Mutating a minibinder against prefoldin subunit beta

The starting design is a 68-residue minibinder that pairs its third strand with a strand of prefoldin subunit beta and rests against the neighbouring helices. All structures and effects on binding described here are computational predictions, and none is a measurement.

Target sequence: MAENEEIQKEIIRLQNFERQMQAVMMQKQQIQVQLGEIGLALEELGKANEEEEVYKTIGNVMIKSSAKDAKSELEEKKTLMEGRMKTLEEQEGKLRGELQRLQKKLQEEMGSSDEAS

Starting design: MSVREAMRELARELEGRGITAVIIADGDDPAMVLTVPKDATDDDILSIFRLARRQLPRSVTVFIFRRR

The predicted pose of the binder on its target:
Amino acid sequence: MAENEEIQKEIIRLQNFERQMQAVMMQKQQIQVQLGEIGLALEELGKANEEEEVYKTIGNVMIKSSAKDAKSELEEKKTLMEGRMKTLEEQEGKLRGELQRLQKKLQEEMGSSDEAS
Amino acid sequence: MSVREAMRELARELEGRGITAVIIADGDDPAMVLTVPKDATDDDILSIFRLARRQLPRSVTVFIFRRR
């Protein structure tokens, strides 16, 4: 009875890690889509001369800016998203290690149970 | 209506006017990049800006430029 409860607690813990991994993978997918979107915007702006007028919103107002400044702003946003991706990759690696360790522990506990019967 | 849904609705409306919209759906800093026709006047651009302000939350940054 106590042994089955411990195994069941470890299975719940495994399910929690799997849930966390799924969340990380979803966030990575969202950032990958956003990086593709920024890439398309940068491609369109790359067709313009650097001095070409770009209109930009600041709150309720529209200001004139330049293609150069708009590109720079989007490239900065791209860099921030790449940093977020790196953080998620580190989290993924951590979770993958935890999942492997727990899976091995459960295998050993279930193998020990089989030997006792 | 979510910010992402508002941006998508505006993009669909603008497509019928020959305006290409790129949506950057960053949850903290959402943006749209609107490419308008080469011959768009400043009044045309102001009209598009006013439409965007009516349909989008103030948190959405909009860039508007003329295609080449």

Binder V62 and I64 make backbone hydrogen bonds with target T57 and Y55. Alongside them, binder F63 lies among target V54, K56, A70, E73 and L74, while binder F65 meets target E44, L45 and V54. The binder's second helix covers target Y55 and M62, and its loop residues D26 and D29 form salt bridges with target R84 and K77. Each trial mutates the parent sequence, meaning the best design so far.

1. Do T35R, R58W, I64W and R66I affect how the binder binds the target? They seem to: predicted binding weakens. Binder R35 gains a salt bridge to target E44, but the other mutations give up hydrogen bonds to target N60 and Y55 and the salt bridge to E53. Binder W64 now lies against target V54, K56, A70 and E73, which suggests an unfavourable shift in the strand pairing.

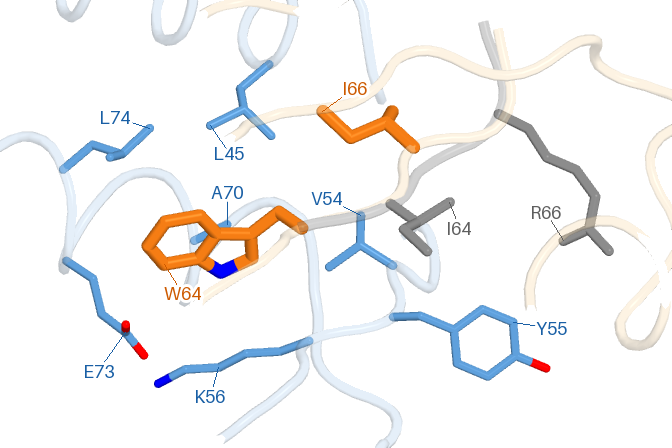
I64W and R66I are shown near target L45, V54, K56 and A70, with old side chains gray, new ones orange and target residues blue. These views use one predicted model apiece and draw its polar contacts as dashes; the text goes by what most predictions agree on, which may be fewer bonds.

2. Is F49M with F65Y a neutral change as far as binding goes? No, it is predicted to be detrimental. Binder M49 no longer reaches target V61, and binder I45 loses touch with target M62. The tyrosine keeps the same neighbours as the phenylalanine it replaces. Its hydroxyl may be costly to bury, but that effect cannot be separated from the thinner helix packing.

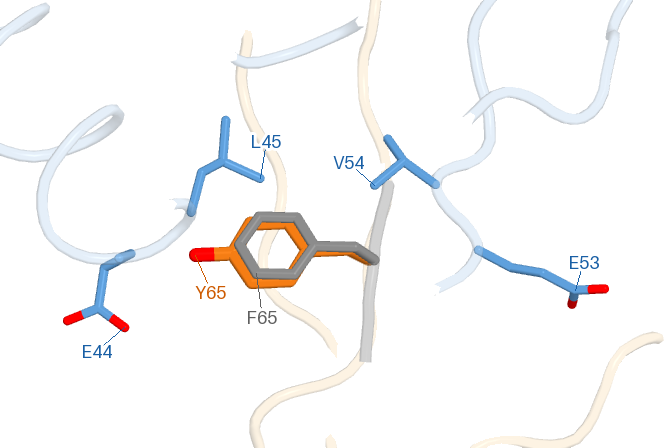
F65Y is shown beside target E44, L45 and V54.

3. Does the variant with D28P, L46I, F63M and R66Q show enhanced affinity over the parent sequence? No, its computed affinity is diminished. Binder M63 holds only target A70 and E73, where the ring also reached V54, K56 and L74. Binder I46 just grazes target M62, and the salt bridges to target E52, E53 and K77 disappear, so both packing and charge pairing may contribute.

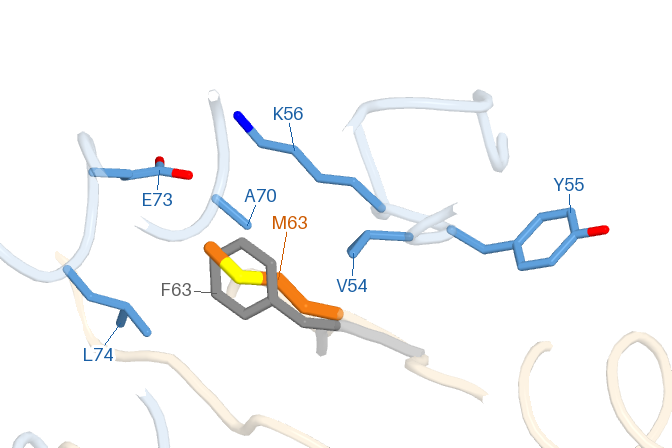
F63M is shown among target V54, K56, A70, E73 and L74.

4. If we make I24L and D29I, do we lose affinity? Yes, modelled affinity falls. Binder L24 adds a contact with target M81, but the uncharged I29 keeps only its backbone hydrogen bond to target K77. The bridge from binder D26 to target R84 goes too. The extra packing apparently fails to repay the lost salt bridges.

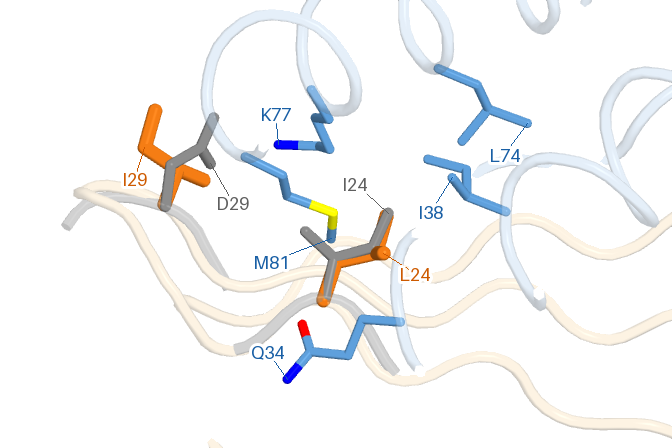
I24L and D29I are shown near target I38, K77 and M81, with the old binder laid onto the new pose.

5. Could you tell me whether D42T and F63H improve affinity? They do not, and predicted affinity drops. Binder T42 loses the hydrogen bond to target Y55, and binder H63 rests only on target K56. A smaller, more polar ring is probably a poor match for the hydrophobic surface of target V54, A70 and L74.

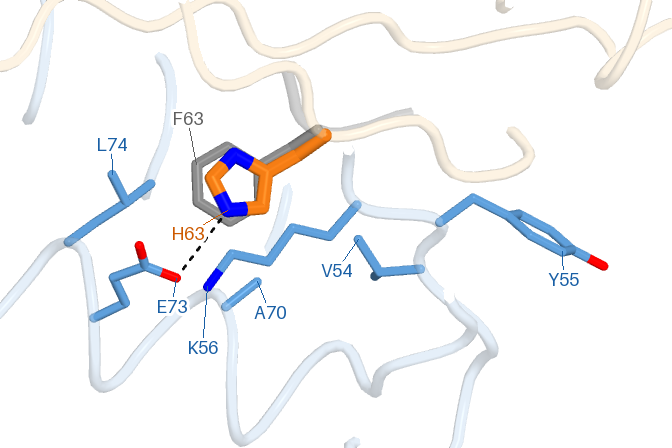
F63H is shown with target V54, K56, A70 and L74.

6. Do I45F, F49W, F63W and F65I make a difference to binding? They seem to: binding weakens in the model. Binder W63 reaches target S65 but lets go of L74, while binder F45, W49 and I65 lose target M62, V61 and E44, respectively. The added bulk does not extend the packing overall, suggesting that shape matters more than size.

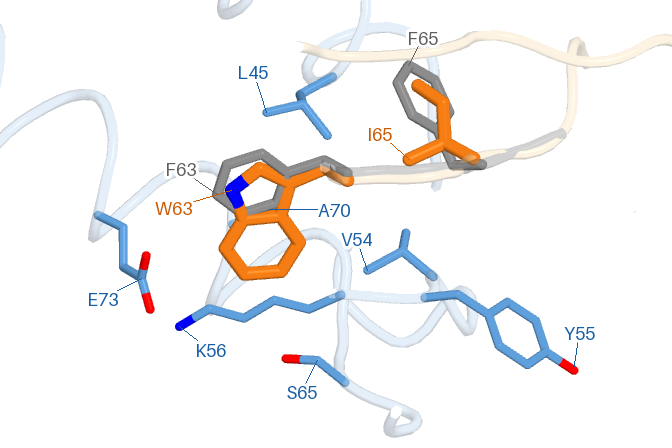
F63W and F65I are shown near target L45, V54, S65 and A70.

7. Is the combination of D28E, I45L, F63N and R66D neutral? No, it is predicted to be severely detrimental. The binder cannot be placed reliably, so there are no new contacts to interpret. Plausibly, it suffers from losing the ring at position 63 and from putting an acid where its R66 paired with target E53.

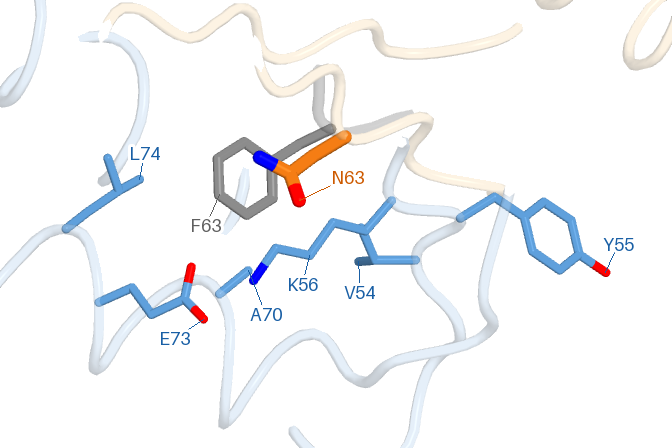
F63N is shown with target V54, K56, A70 and E73.

8. Does the variant with D42M and F49I bind more tightly than the parent sequence? No, predicted affinity is comparable, and neither mutation is kept. Binder M42 trades a hydrogen bond to target Y55 for packing and removes a negative charge near target E53. Binder I49 keeps target M62 but loses T57 and V61. Either these positions are tolerant or the effects cancel.

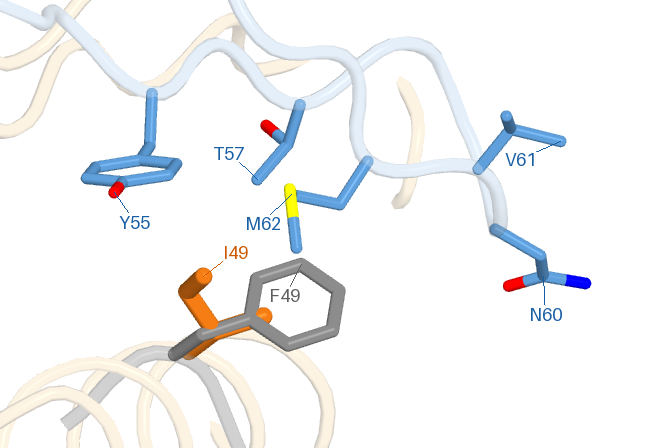
F49I is shown beside target T57, V61 and M62.

9. If we make A25E, V33K, R58P and F65H, do we lose affinity? Yes, affinity is expected to fall. Binder K33 forms a salt bridge with target E44, and binder H65 hydrogen bonds to target E52. In exchange, they lose packing on target L74 and E44, respectively, and the proline gives up the hydrogen bond to target N60. Polar groups beside target L45 may cost more than their new bonds return.

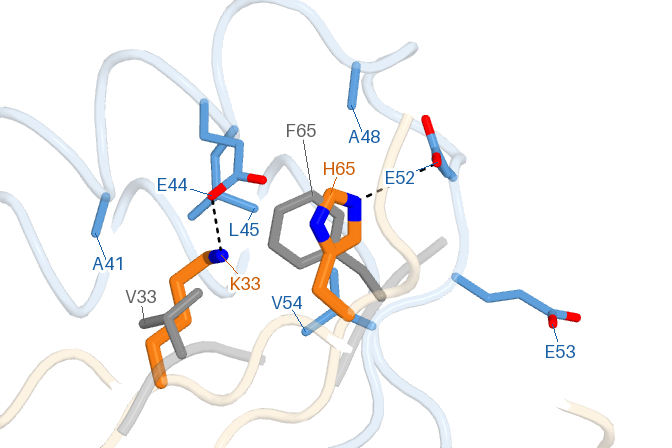
F65H and V33K are shown near target A41, E44, L45 and E52.

10. Could you say whether F63Y and R68Q improve affinity? Yes, predicted affinity improves, and both enter the parent sequence. Binder Y63 keeps the ring's packing on target V54, K56, A70 and L74 and adds a hydrogen bond to E73. Binder Q68 exchanges the salt bridge with target E52 for a backbone hydrogen bond to E44. Tyrosine seems suited to a hydrophobic patch with an acidic edge, though either mutation could supply the gain.

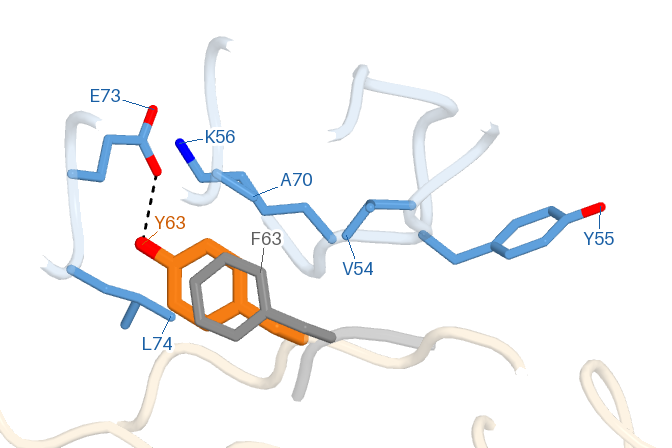
F63Y is shown among target V54, K56, A70, E73 and L74.

11. Do I45K and I64Y affect binding? They seem to: computed binding weakens. Binder Y64 preserves the strand pairing and adds packing on target Y55, T57 and M62. Binder K45, however, makes no lasting contact where isoleucine covered target Y55 and M62, and binder D42 loses its hydrogen bond. The lysine may suit this surface poorly, or the tyrosine may crowd the helix.

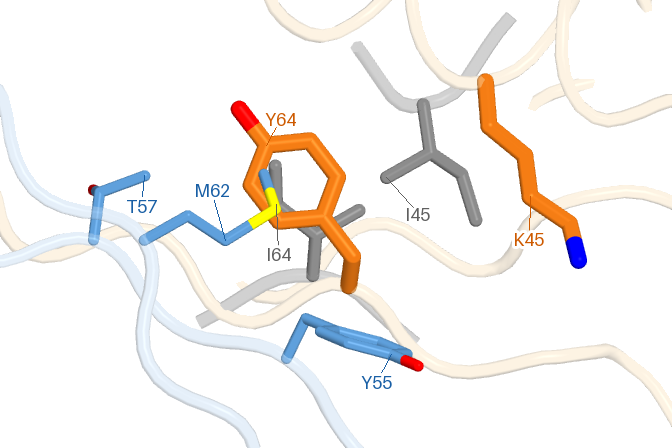
I64Y and I45K are shown beside target Y55, T57 and M62.

12. Are I23P, D26Q, D42E and F65M neutral when made together? No, they are predicted to be beneficial, and all are carried forward. Binder Q26 leaves target R84 to lie along Q30, V33 and Q34, with a backbone hydrogen bond to E37. The longer acid at binder position 42 reaches target K64, and binder M65 keeps target E44 and L45 while releasing V54. Binder V22 also moves onto target L40 and E44, suggesting that the binder settles differently along this helix.

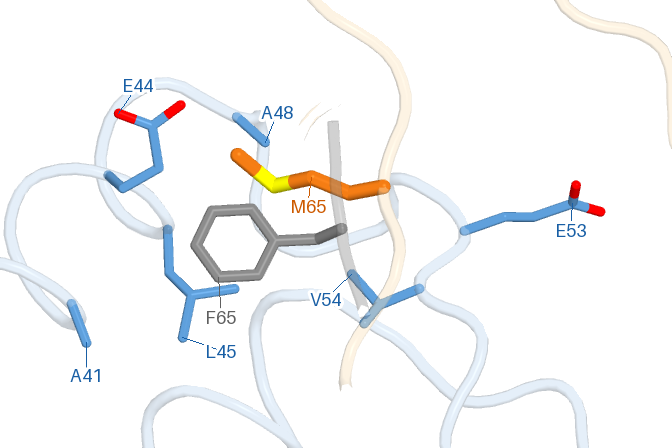
F65M is shown near target E44, L45 and V54.

13. Does the variant with A25T and R58L show enhanced affinity over the parent sequence? No, modelled affinity is comparable, so the parent sequence stands. Binder T25 adds a hydrogen bond to target E37, while binder L58 loses one to target N60 and rests against G59 and N60. These loop contacts may be minor, or they may offset each other.

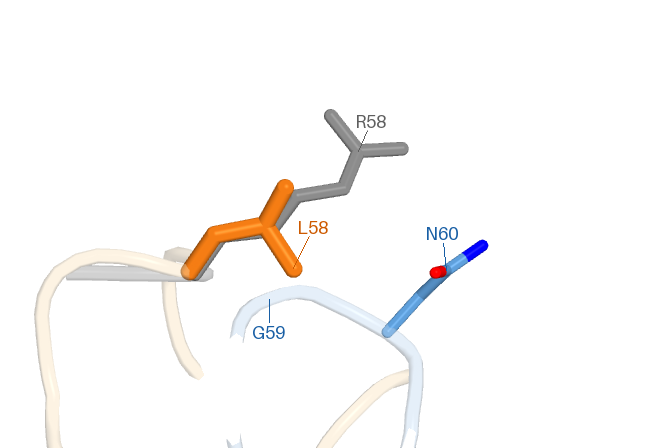
R58L is shown beside target G59 and N60.

14. If we make V33E and Y63N, do we lose affinity? Yes, predicted affinity falls sharply. Binder N63 touches only target V54, giving up most of the ring's packing and the hydrogen bond to E73. Binder E33 moves from target E44 and L45 to A41 and L74, perhaps repelled by E44. Both trials with asparagine at binder position 63 fare very badly, though neither isolates it.

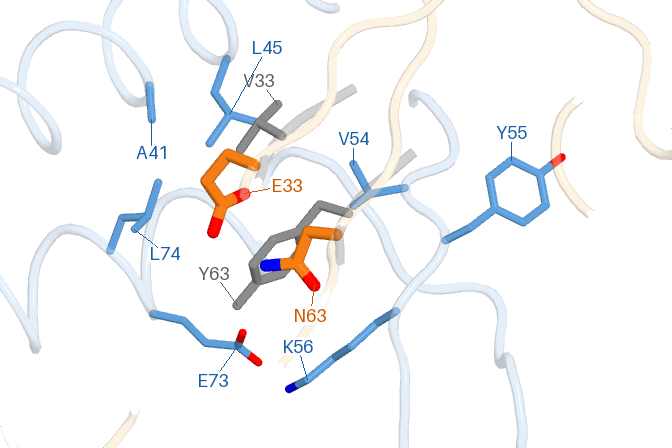
Y63N and V33E are shown with target A41, V54, E73 and L74.

15. Would you tell me whether E42M and F49Y improve affinity? They do not: computed affinity is steady, and neither is kept. Binder M42 lies against target Y55, losing the bonds to Y55 and K64 but also the like charge near E53. Binder Y49 keeps target T57 and M62 and hydrogen bonds to the backbone of N60. The salt bridge to target K64 therefore looks replaceable.

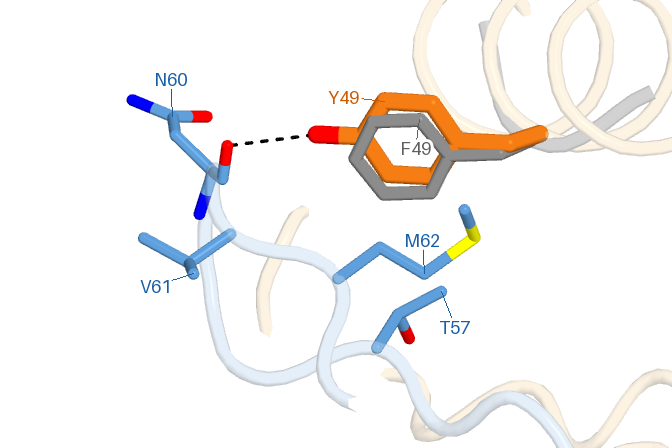
F49Y is shown near target T57, N60 and M62.

16. Do Q26D and M65F change how well the binder binds? They seem to: predicted binding weakens. Both restore starting residues. Binder D26 bridges to target K77 and R84, and binder F65 regains target V54, but the glutamine's helix contacts vanish and binder V22 slips back to target E37. This suggests that D26Q, F65M or both contribute to the gain in trial 12.

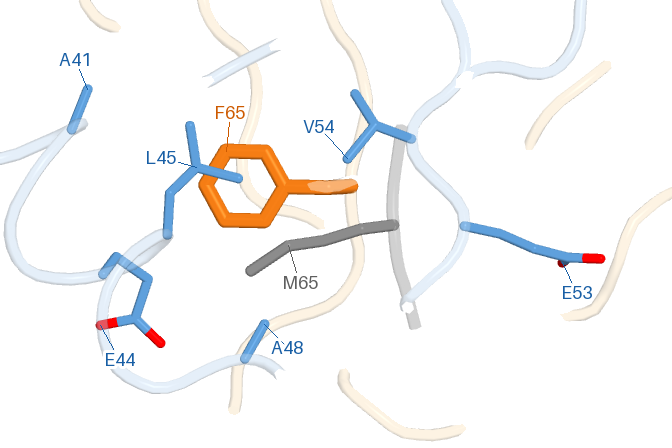
M65F is shown beside target E44, L45 and V54.

17. Is the set G27S, D29W, T35H and M65I neutral for binding? No, the model finds it strongly detrimental. Binder W29 loses the salt bridge to target K77, and binder H35 loses the hydrogen bond to target E44. The branched I65 leaves target E44 for E52 and V54 while keeping L45. A new bridge from binder D28 to target R84 apparently cannot make up for these scattered losses.

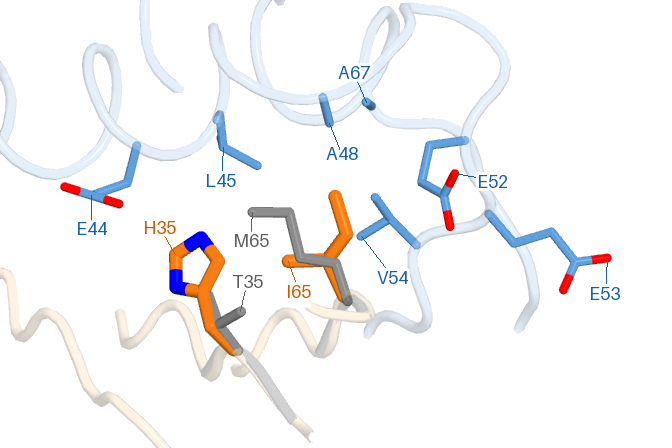
M65I and T35H are shown near target E44, L45, E52 and V54.

18. Does the variant with R8N and F49T show enhanced affinity over the parent sequence? No, expected affinity is comparable, and the parent sequence stays. Binder R8 only brushed target E37, which now pairs with binder R4. Binder T49 keeps just target M62, dropping T57, N60 and V61, which again suggests that a ring is optional here.

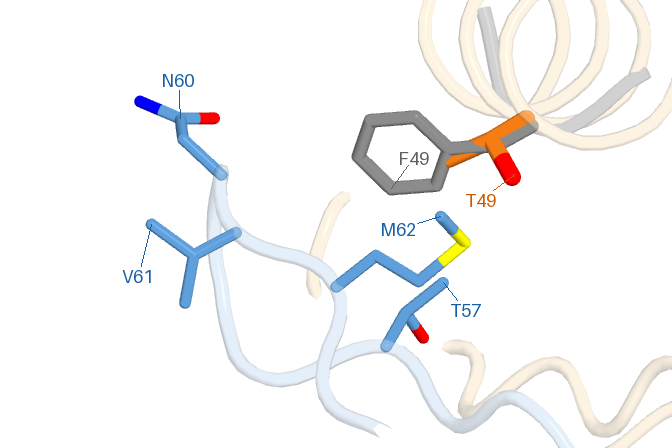
F49T is shown with target T57, N60, V61 and M62.

The best design comes from trial 12 and carries I23P, D26Q, D42E, F63Y, F65M and R68Q. It is predicted to bind far better than the starting design, with a confidently modelled interface.

Final design: MSVREAMRELARELEGRGITAVPIAQGDDPAMVLTVPKDATEDDILSIFRLARRQLPRSVTVYIMRRQ

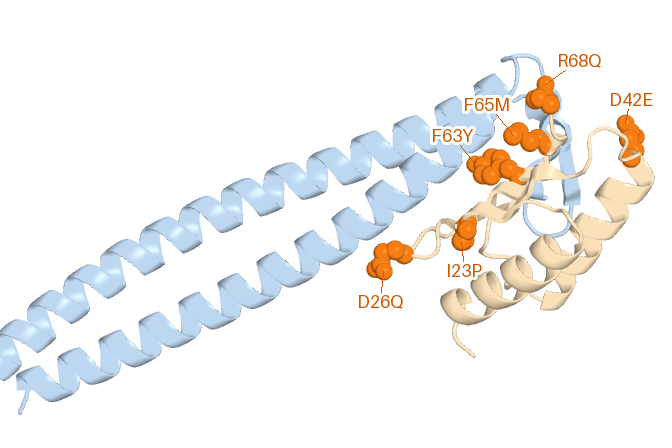
The final complex is shown with the target pale blue, the binder pale orange and the side chains that differ from the start as orange spheres.

The predictions favor a binder that pairs its V62 and I64 backbone with target T57 and Y55 and sets a six-membered aromatic ring at position 63, with tyrosine also bonding to target E73. Along the target's first helix, they favor binder Q26 together with a flexible, hydrophobic M65, supported by nonpolar V22, I24 and V33. The best design also keeps binder D29 against target K77, binder T35 against target E44, and binder I45 and L46 over target M62. Binder positions 42, 49 and 58 appear more forgiving.

Because the mutations come in groups, each single-position preference is an inference. The predictions nonetheless disfavor designs that put small polar residues or tryptophan at binder position 63, charges at 33 or 45, or bulky rings at 64, as well as those that remove the charge at 29 or 66. They favor preserving the strand pairing and its hydrophobic packing over adding salt bridges at their expense.